Scientist: The target is a copper-binding protein: MHTPLRIAGLAASLLCAALPASARDLTKGRTDLPDLVLGDDQGNDYAVSAKDIEMEAGKAYRLRITAKGQKEYKFFAPEFFRGVWMNQIIVNHLEVHMAGPPHHLEFDDQGTMEVEFVTVRAGEFPWFVQGLESRGMTGRFIVK

The starting minibinder is: QSIEEEFEEYYRIAQRLPLSYHDREVIEELRRLAESGDPDDPEERRERMENLLRVLKYIIRRHLEQQQ

Predicted starting complex, target first:
Amino acid sequence: MHTPLRIAGLAASLLCAALPASARDLTKGRTDLPDLVLGDDQGNDYAVSAKDIEMEAGKAYRLRITAKGQKEYKFFAPEFFRGVWMNQIIVNHLEVHMAGPPHHLEFDDQGTMEVEFVTVRAGEFPWFVQGLESRGMTGRFIVK
Amino acid sequence: QSIEEEFEEYYRIAQRLPLSYHDREVIEELRRLAESGDPDDPEERRERMENLLRVLKYIIRRHLEQQQ
Repeated sequence: MHTPLRIAGLAASLLCAALPASARDLTKGRTDLPDLVLGDDQGNDYAVSAKDIEMEAGKAYRLRITAKGQKEYKFFAPEFFRGVWMNQIIVNHLEVHMAGPPHHLEFDDQGTMEVEFVTVRAGEFPWFVQGLESRGMTGRFIVK
Repeated sequence: QSIEEEFEEYYRIAQRLPLSYHDREVIEELRRLAESGDPDDPEERRERMENLLRVLKYIIRRHLEQQQ
């Protein structure tokens, strides 16, 4: 019952020759979303730049999430992360190529994480900063 | 060959691969979108199909590279 693996191995070689060379090909036609900024540089650690971010299903996006405030920001959007195909997360020009969704994104200091993904599931998906929801650090990813 | 026919060809290949649970879920959502007939605008629909096919090919390629 292991014969299919050998057939798959031959098909693999032919497919590799025909497929895009890198993840960079998946970012052609990518839309850059407005940055999502957590906290501000005016002393308001609970500021958010936007609560609702609108997208279309089946489209490639880049979202930059930036911590400007002084708090620790644990950014959660588990239903959204599961509803996209996440290509990579970029921090300081270092690329983390994803094999699945992240659990959350954690900002222990000021900085930017760039997430590159393709939306696949339509819906409204909450995001929140864990522990700071009552301060208004919540919103929605809206995928149509 | 049309882009819809190309998508179906690669989808059938992906169905025969032992993909991860998440990749399998993604592949099925790609197919649902490909078959939806949305969006109504033909140019926007073609752009969607190109993106869906690109992701499908990439998932297959990454899986096969892990087998090396």

Colleague: All structures and outcomes here come from prediction, not from measurement.

Scientist: Can the binder mutant E25V out-bind the starting design?

Colleague: No, it is predicted to fall short. Neither side chain at this helix 2 position touches the target steadily, so contacts don't explain the drop.

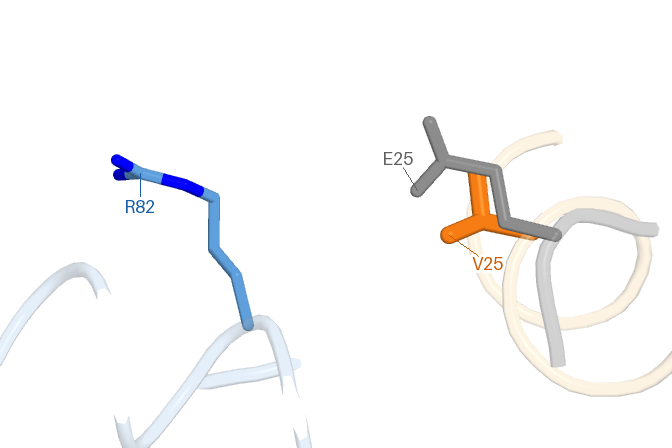
E25V near target R82, with the old side chain gray, the new one orange and the target blue. Throughout, dashed lines are the polar contacts of just the one model drawn; the text counts only contacts that most of the models share.

Scientist: Does V26I, next door, improve recognition?

Colleague: Yes, predicted recognition improves. Both side chains rest on target W85, and isoleucine's extra carbon may fill the space beside that ring better. V26I is carried forward.

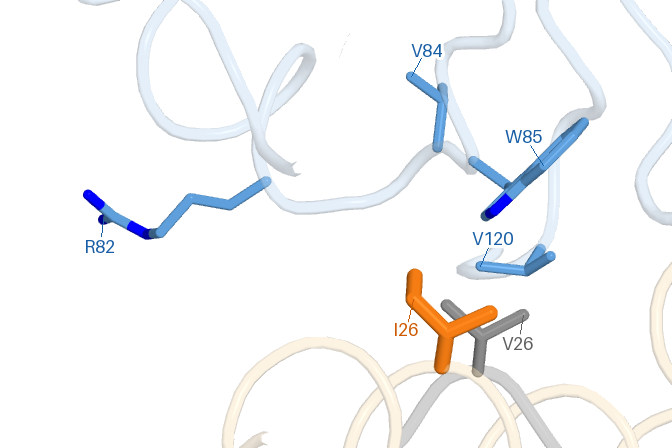
V26I with target R82, V84, W85 and V120.

Scientist: Is the mutant with R16Y, I26W, R48I and R61K better, worse or the same as the best design so far?

Colleague: Worse, in the model. The tryptophan spreads over target G83, V84, W85 and V120, but the binder shifts. Its position 48 loses a hydrogen bond to the backbone of target A57, and position 61 trades target L19 for T27. No single substitution can be blamed.

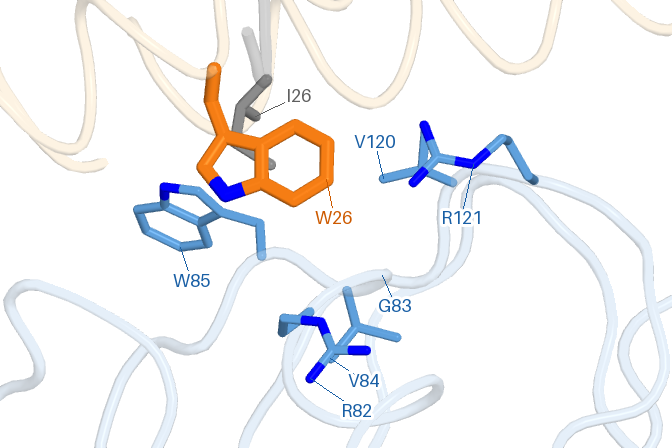
I26W with target G83, V84, W85 and V120.

Scientist: Is I26R an upgrade?

Colleague: No, a large predicted downgrade, with no reliable binding pose. Isoleucine lay against target W85, and a charged group is probably costly to bury in that nonpolar patch.

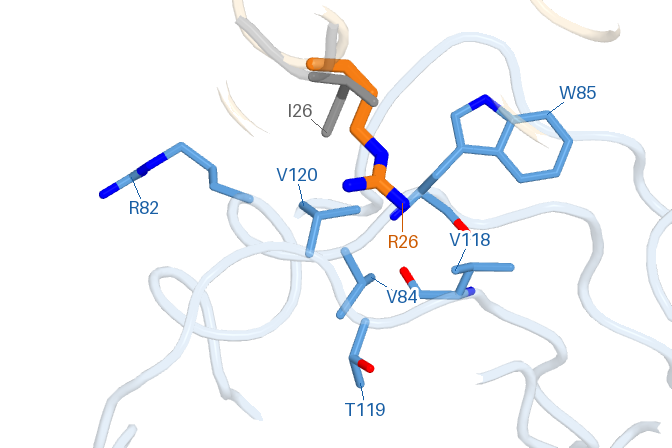
I26R overlaid on the earlier pose, with target V84, W85 and V120.

Scientist: Can E6R out-bind the best design so far?

Colleague: Yes, it is predicted to, and it stays in. This helix 1 position has no steady target contact either way, so the effect is presumably indirect. Elsewhere, binder I13 meets target L15, binder L64 meets target C16, and binder E44 no longer sits near the like-charged target E56.

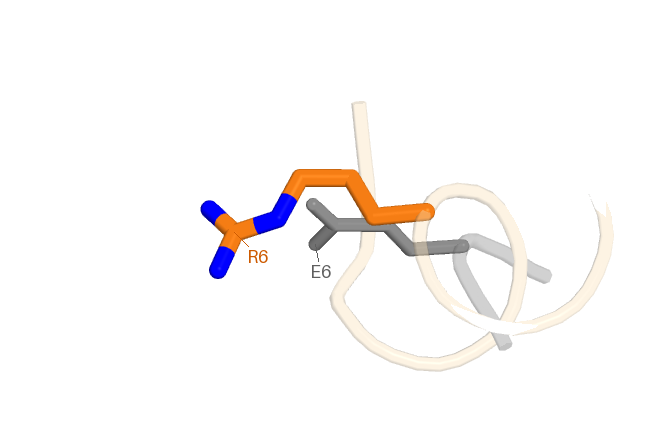
E6R, with no target residue close enough to draw.

Scientist: Do K57R, I60A, R62L and L64M together improve recognition?

Colleague: No, predicted recognition worsens. These helix 3 residues all touched the target: K57 on target L19, L64 on target A12 and C16, the others lightly. Now only a glancing contact between binder R57 and target A21 remains among them. The combined loss of packing plausibly explains it.

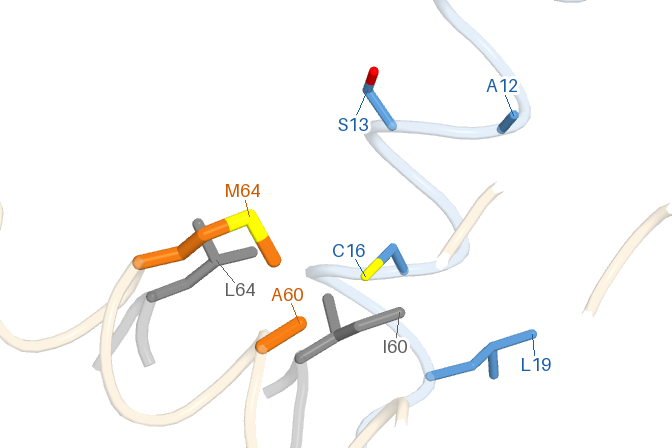
L64M and I60A with target A12, C16 and L19.

Scientist: How does the mutant with Y21W, L33E, R48M and R61H compare?

Colleague: Far worse, by prediction, and the binder cannot be placed with confidence. Binder L33 covered target A57 and V120, R48 bonded to the backbone of target A57, and R61 lay on target L19. A charge replacing leucine and a lost hydrogen-bond donor are both suspects.

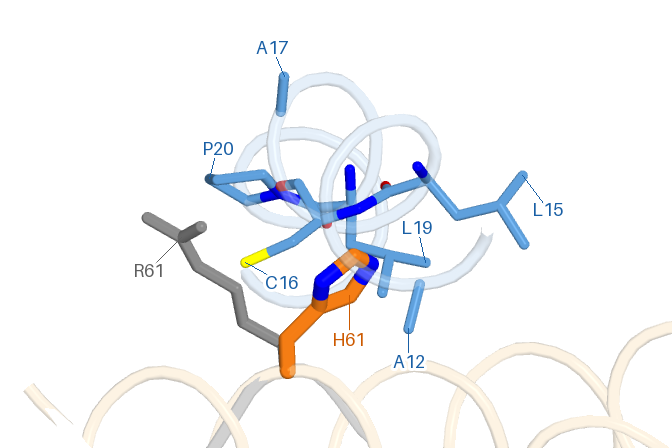
R61H overlaid on the earlier pose, with target L15, C16 and L19.

Scientist: Is combining R16N, D23S, R48Q and I59V an upgrade?

Colleague: No, a steep predicted downgrade, again without a trustworthy pose. Binder R16 and D23 had little or no contact, while R48 reached target A57 and I59 pressed on target W85. Shortening those two may matter, though neither is isolated.

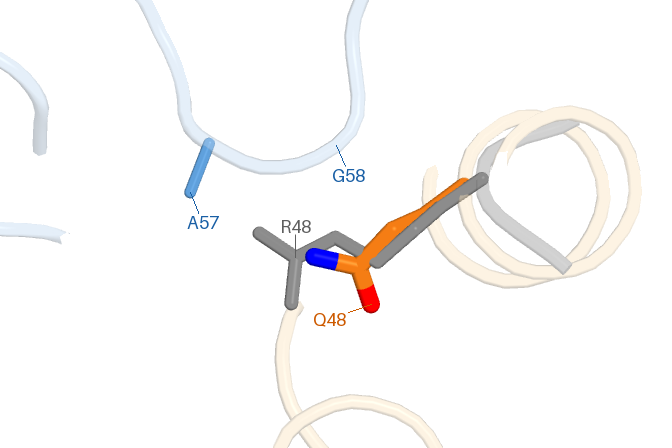
R48Q with target A57 and G58.

Scientist: Can R61G out-bind the best design so far?

Colleague: No, it falls short in the model. The contact with target L19 goes, and binder Y10 and I13 come off target L15. Glycine offers no side chain for packing and may also loosen helix 3.

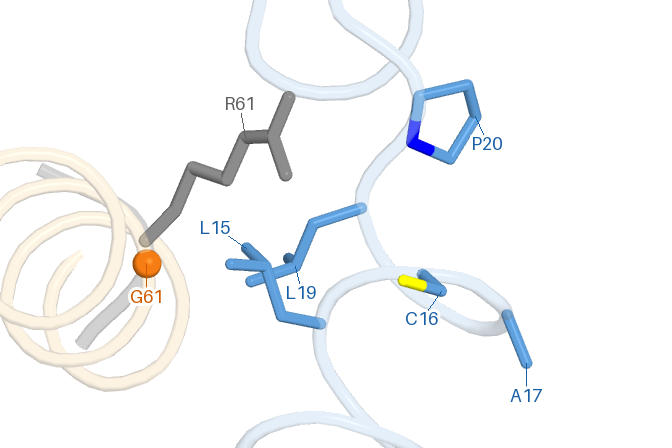
R61G with target L15, C16 and L19.

Scientist: Does L30A, in helix 2, improve recognition?

Colleague: Yes, predicted recognition improves, so it is kept. Leucine sat against target V120, which alanine only grazes, and some contacts with target L15 and L19 go too. But binder I26 now reaches target V84, so the smaller residue may let the helix settle more favorably.

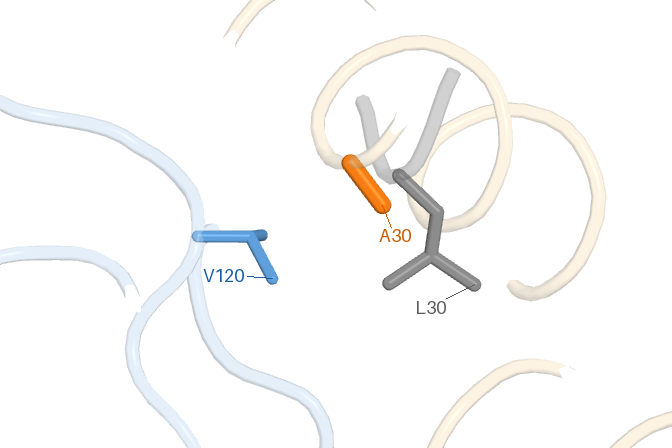
L30A with target V120.

Scientist: Is the mutant with E29D, R32A, E44K and Y58M better, worse or the same?

Colleague: Better, as modelled, and all four carry forward. Binder K44 forms a new salt bridge with target E56, while D29 preserves the one with target R121. Binder M58 stays on target W85 and trades target L26 for R24; position 32 makes no steady contact either way. Binder E25 also engages target R82 and R121. Charge matching probably helps, but the credit belongs to the group.

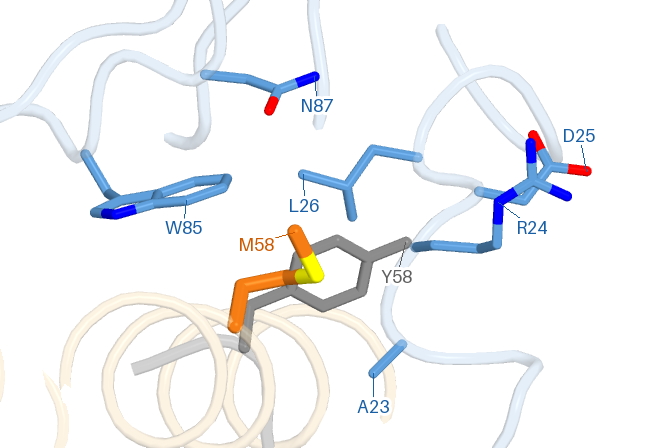
Y58M with target R24, L26 and W85.

Scientist: Is I13M an upgrade?

Colleague: No, more of a predicted sidegrade, so isoleucine stays. Methionine gives up the contact with target L15, which suggests that this helix 1 contact contributes little.

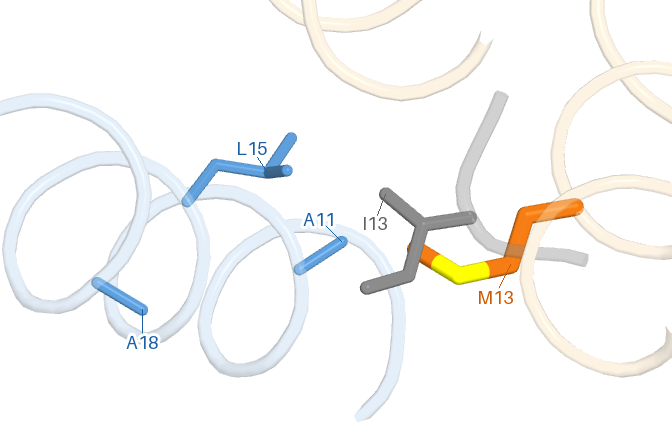
I13M with target A11, L15 and A18.

Scientist: Can going back with I26V out-bind the best design so far?

Colleague: No, the prediction is a tie, and I26 remains. Valine holds target W85 and V120 but misses V84. The salt bridge from binder K44 goes, while binder H22 gains a hydrogen bond to the backbone of target V84. Isoleucine's earlier advantage apparently depends on its surroundings.

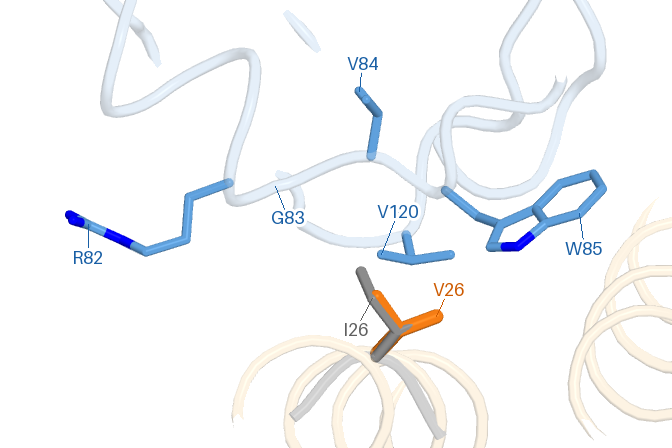
I26V with target V84, W85 and V120.

Scientist: Do E47R, R48E, I59N and L64F improve recognition?

Colleague: No, predicted recognition worsens sharply. Binder F64 reaches target A12, but E48 cannot donate arginine's hydrogen bond to the backbone of target A57, and polar N59 only brushes target W85. Those losses are likely contributors, though their shares are unknown.

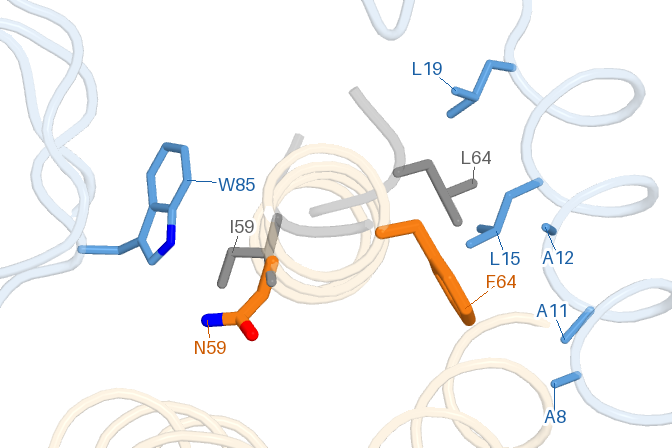
L64F and I59N with target A12, L19 and W85.

Scientist: Is L33Y better, worse or the same?

Colleague: Much worse, by prediction. Leucine fitted against target A57 and V120, whereas tyrosine lies on target R121 and A122. Binder E25 loses its salt bridge, and binder D29 leaves target V120. The ring seems too bulky for leucine's place.

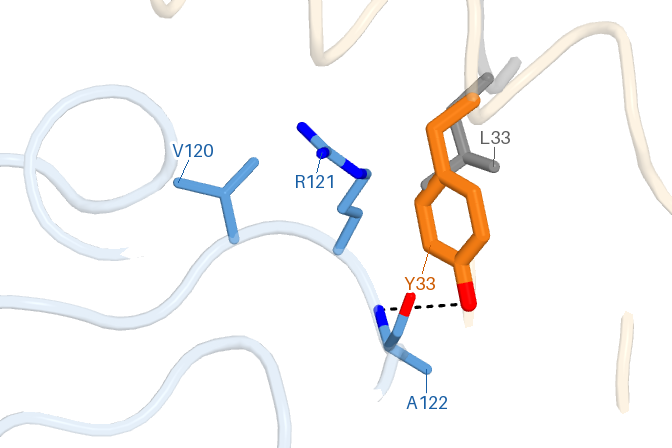
L33Y with target V120, R121 and A122, the old binder overlaid on the new pose.

Scientist: Is L52F, in helix 3, an upgrade?

Colleague: No, a predicted downgrade. Phenylalanine makes fuller contact with target G58 and V120, which leucine only skimmed, but binder D29 and L33 both lose target V120. The ring may crowd out more useful neighbors.

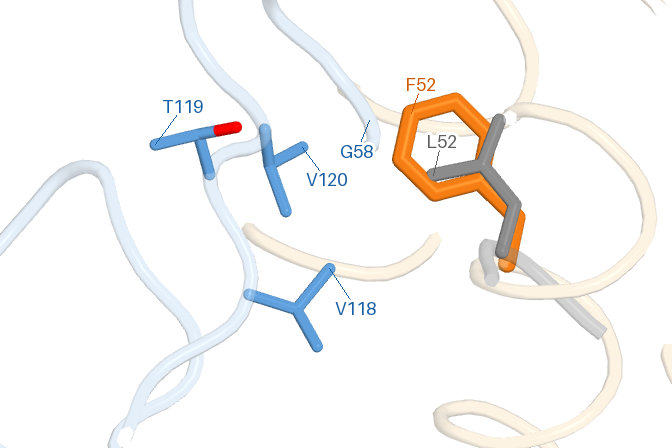
L52F with target G58, V118 and V120.

Scientist: Can the mutant with L33A, L52I, K57I and M58V out-bind the best design so far?

Colleague: No, it is predicted to fall far short. Binder V58 still touches target W85, and positions 52 and 57 had only light contacts to lose. But binder A33 leaves target A57 and scarcely reaches V120, while the binder's E25 salt bridge and R48 hydrogen bond vanish. Losing leucine's bulk at 33 is one possible cause.

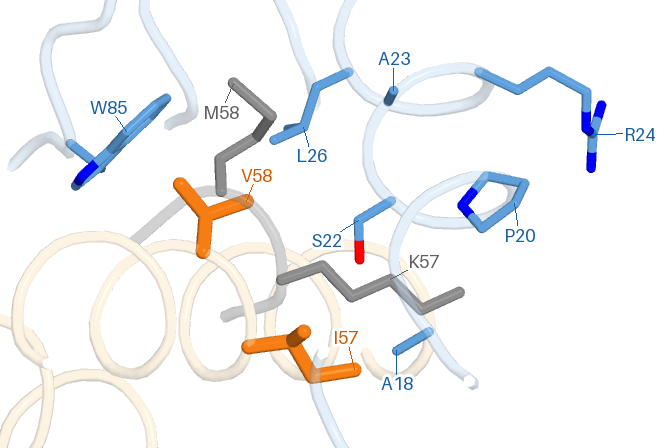
M58V and K57I with target R24, L26 and W85.

Scientist: Does R61E improve recognition?

Colleague: No, predicted recognition is about the same, so arginine stays. Glutamate removes a like-charge pairing with target R24 and touches target C16 instead of L19. Given the glycine result, a helix-friendly side chain may matter more here than its charge.

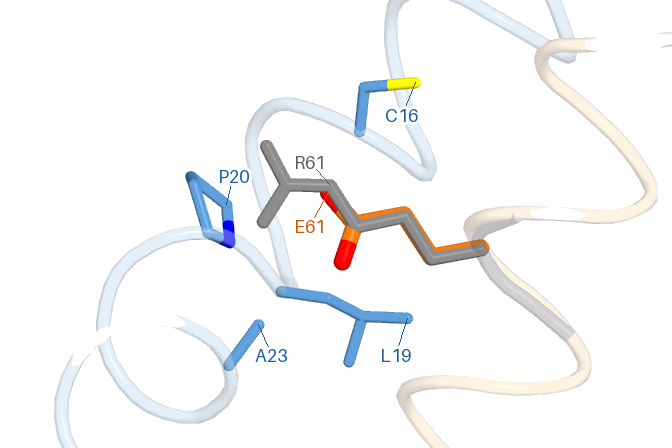
R61E with target C16 and L19, the old binder overlaid on the new pose.

Scientist: Is L56A better, worse or the same?

Colleague: About the same in the model, and it is not adopted. Neither side chain at this helix 3 position has a steady target contact, which fits the lack of effect.

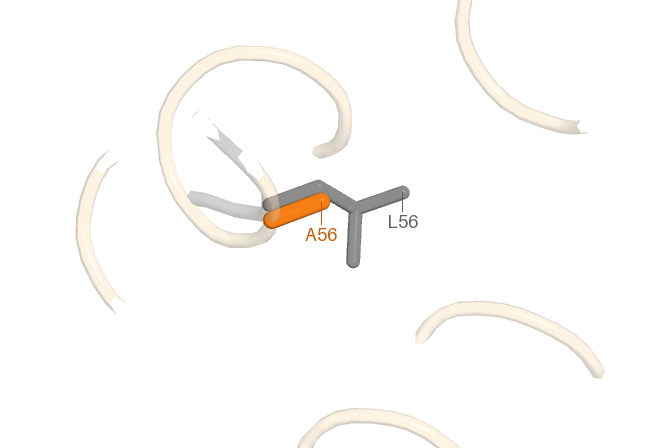
L56A, with no target residue close enough to draw.

Scientist: Which design comes out best overall?

Colleague: The one carrying E6R, V26I, E29D, L30A, R32A, E44K and Y58M. It is predicted to bind far better than the start, with a confidently modelled interface.

Its sequence is: QSIEERFEEYYRIAQRLPLSYHDREIIEDARALAESGDPDDPEKRRERMENLLRVLKMIIRRHLEQQQ

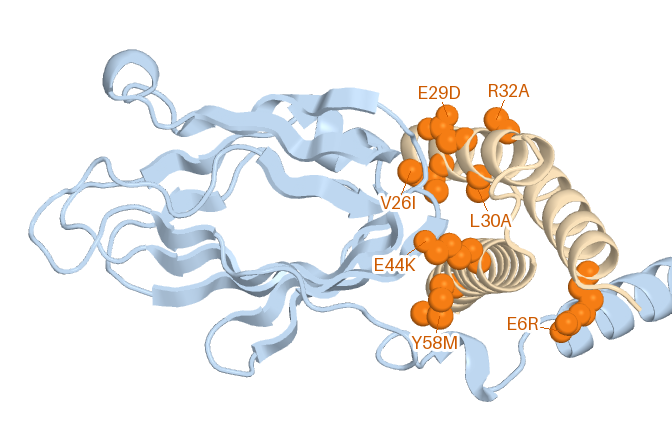
The final complex, with the target pale blue, the binder pale orange and side chains changed from the start as orange spheres.

Scientist: What does this target want from a binder?

Colleague: The predictions favor nonpolar cover for target W85 and V120, supplied by helices 2 and 3. Binder I26, V55, M58 and I59 gather around W85, with isoleucine or valine suiting position 26. Beside V120, leucine suits binder position 33 and alanine suits 30.

Around that core, they favor matched charges: binder E25 and D29 against target R121, and binder K44 against target E56, although that last bridge can go without clear cost. Binder R48, N51 and R62 hydrogen-bond to the target backbone. Every mutant replacing R48 fares worse, but always with other substitutions present.

They disfavor arginine at binder position 26, valine at 25, aromatic rings at 33 and 52, and glycine at 61. Positions 13 and 56 tolerate the substitutions tried. Added contact alone is a poor guide, since a larger side chain can gain its own contacts while its neighbors lose theirs.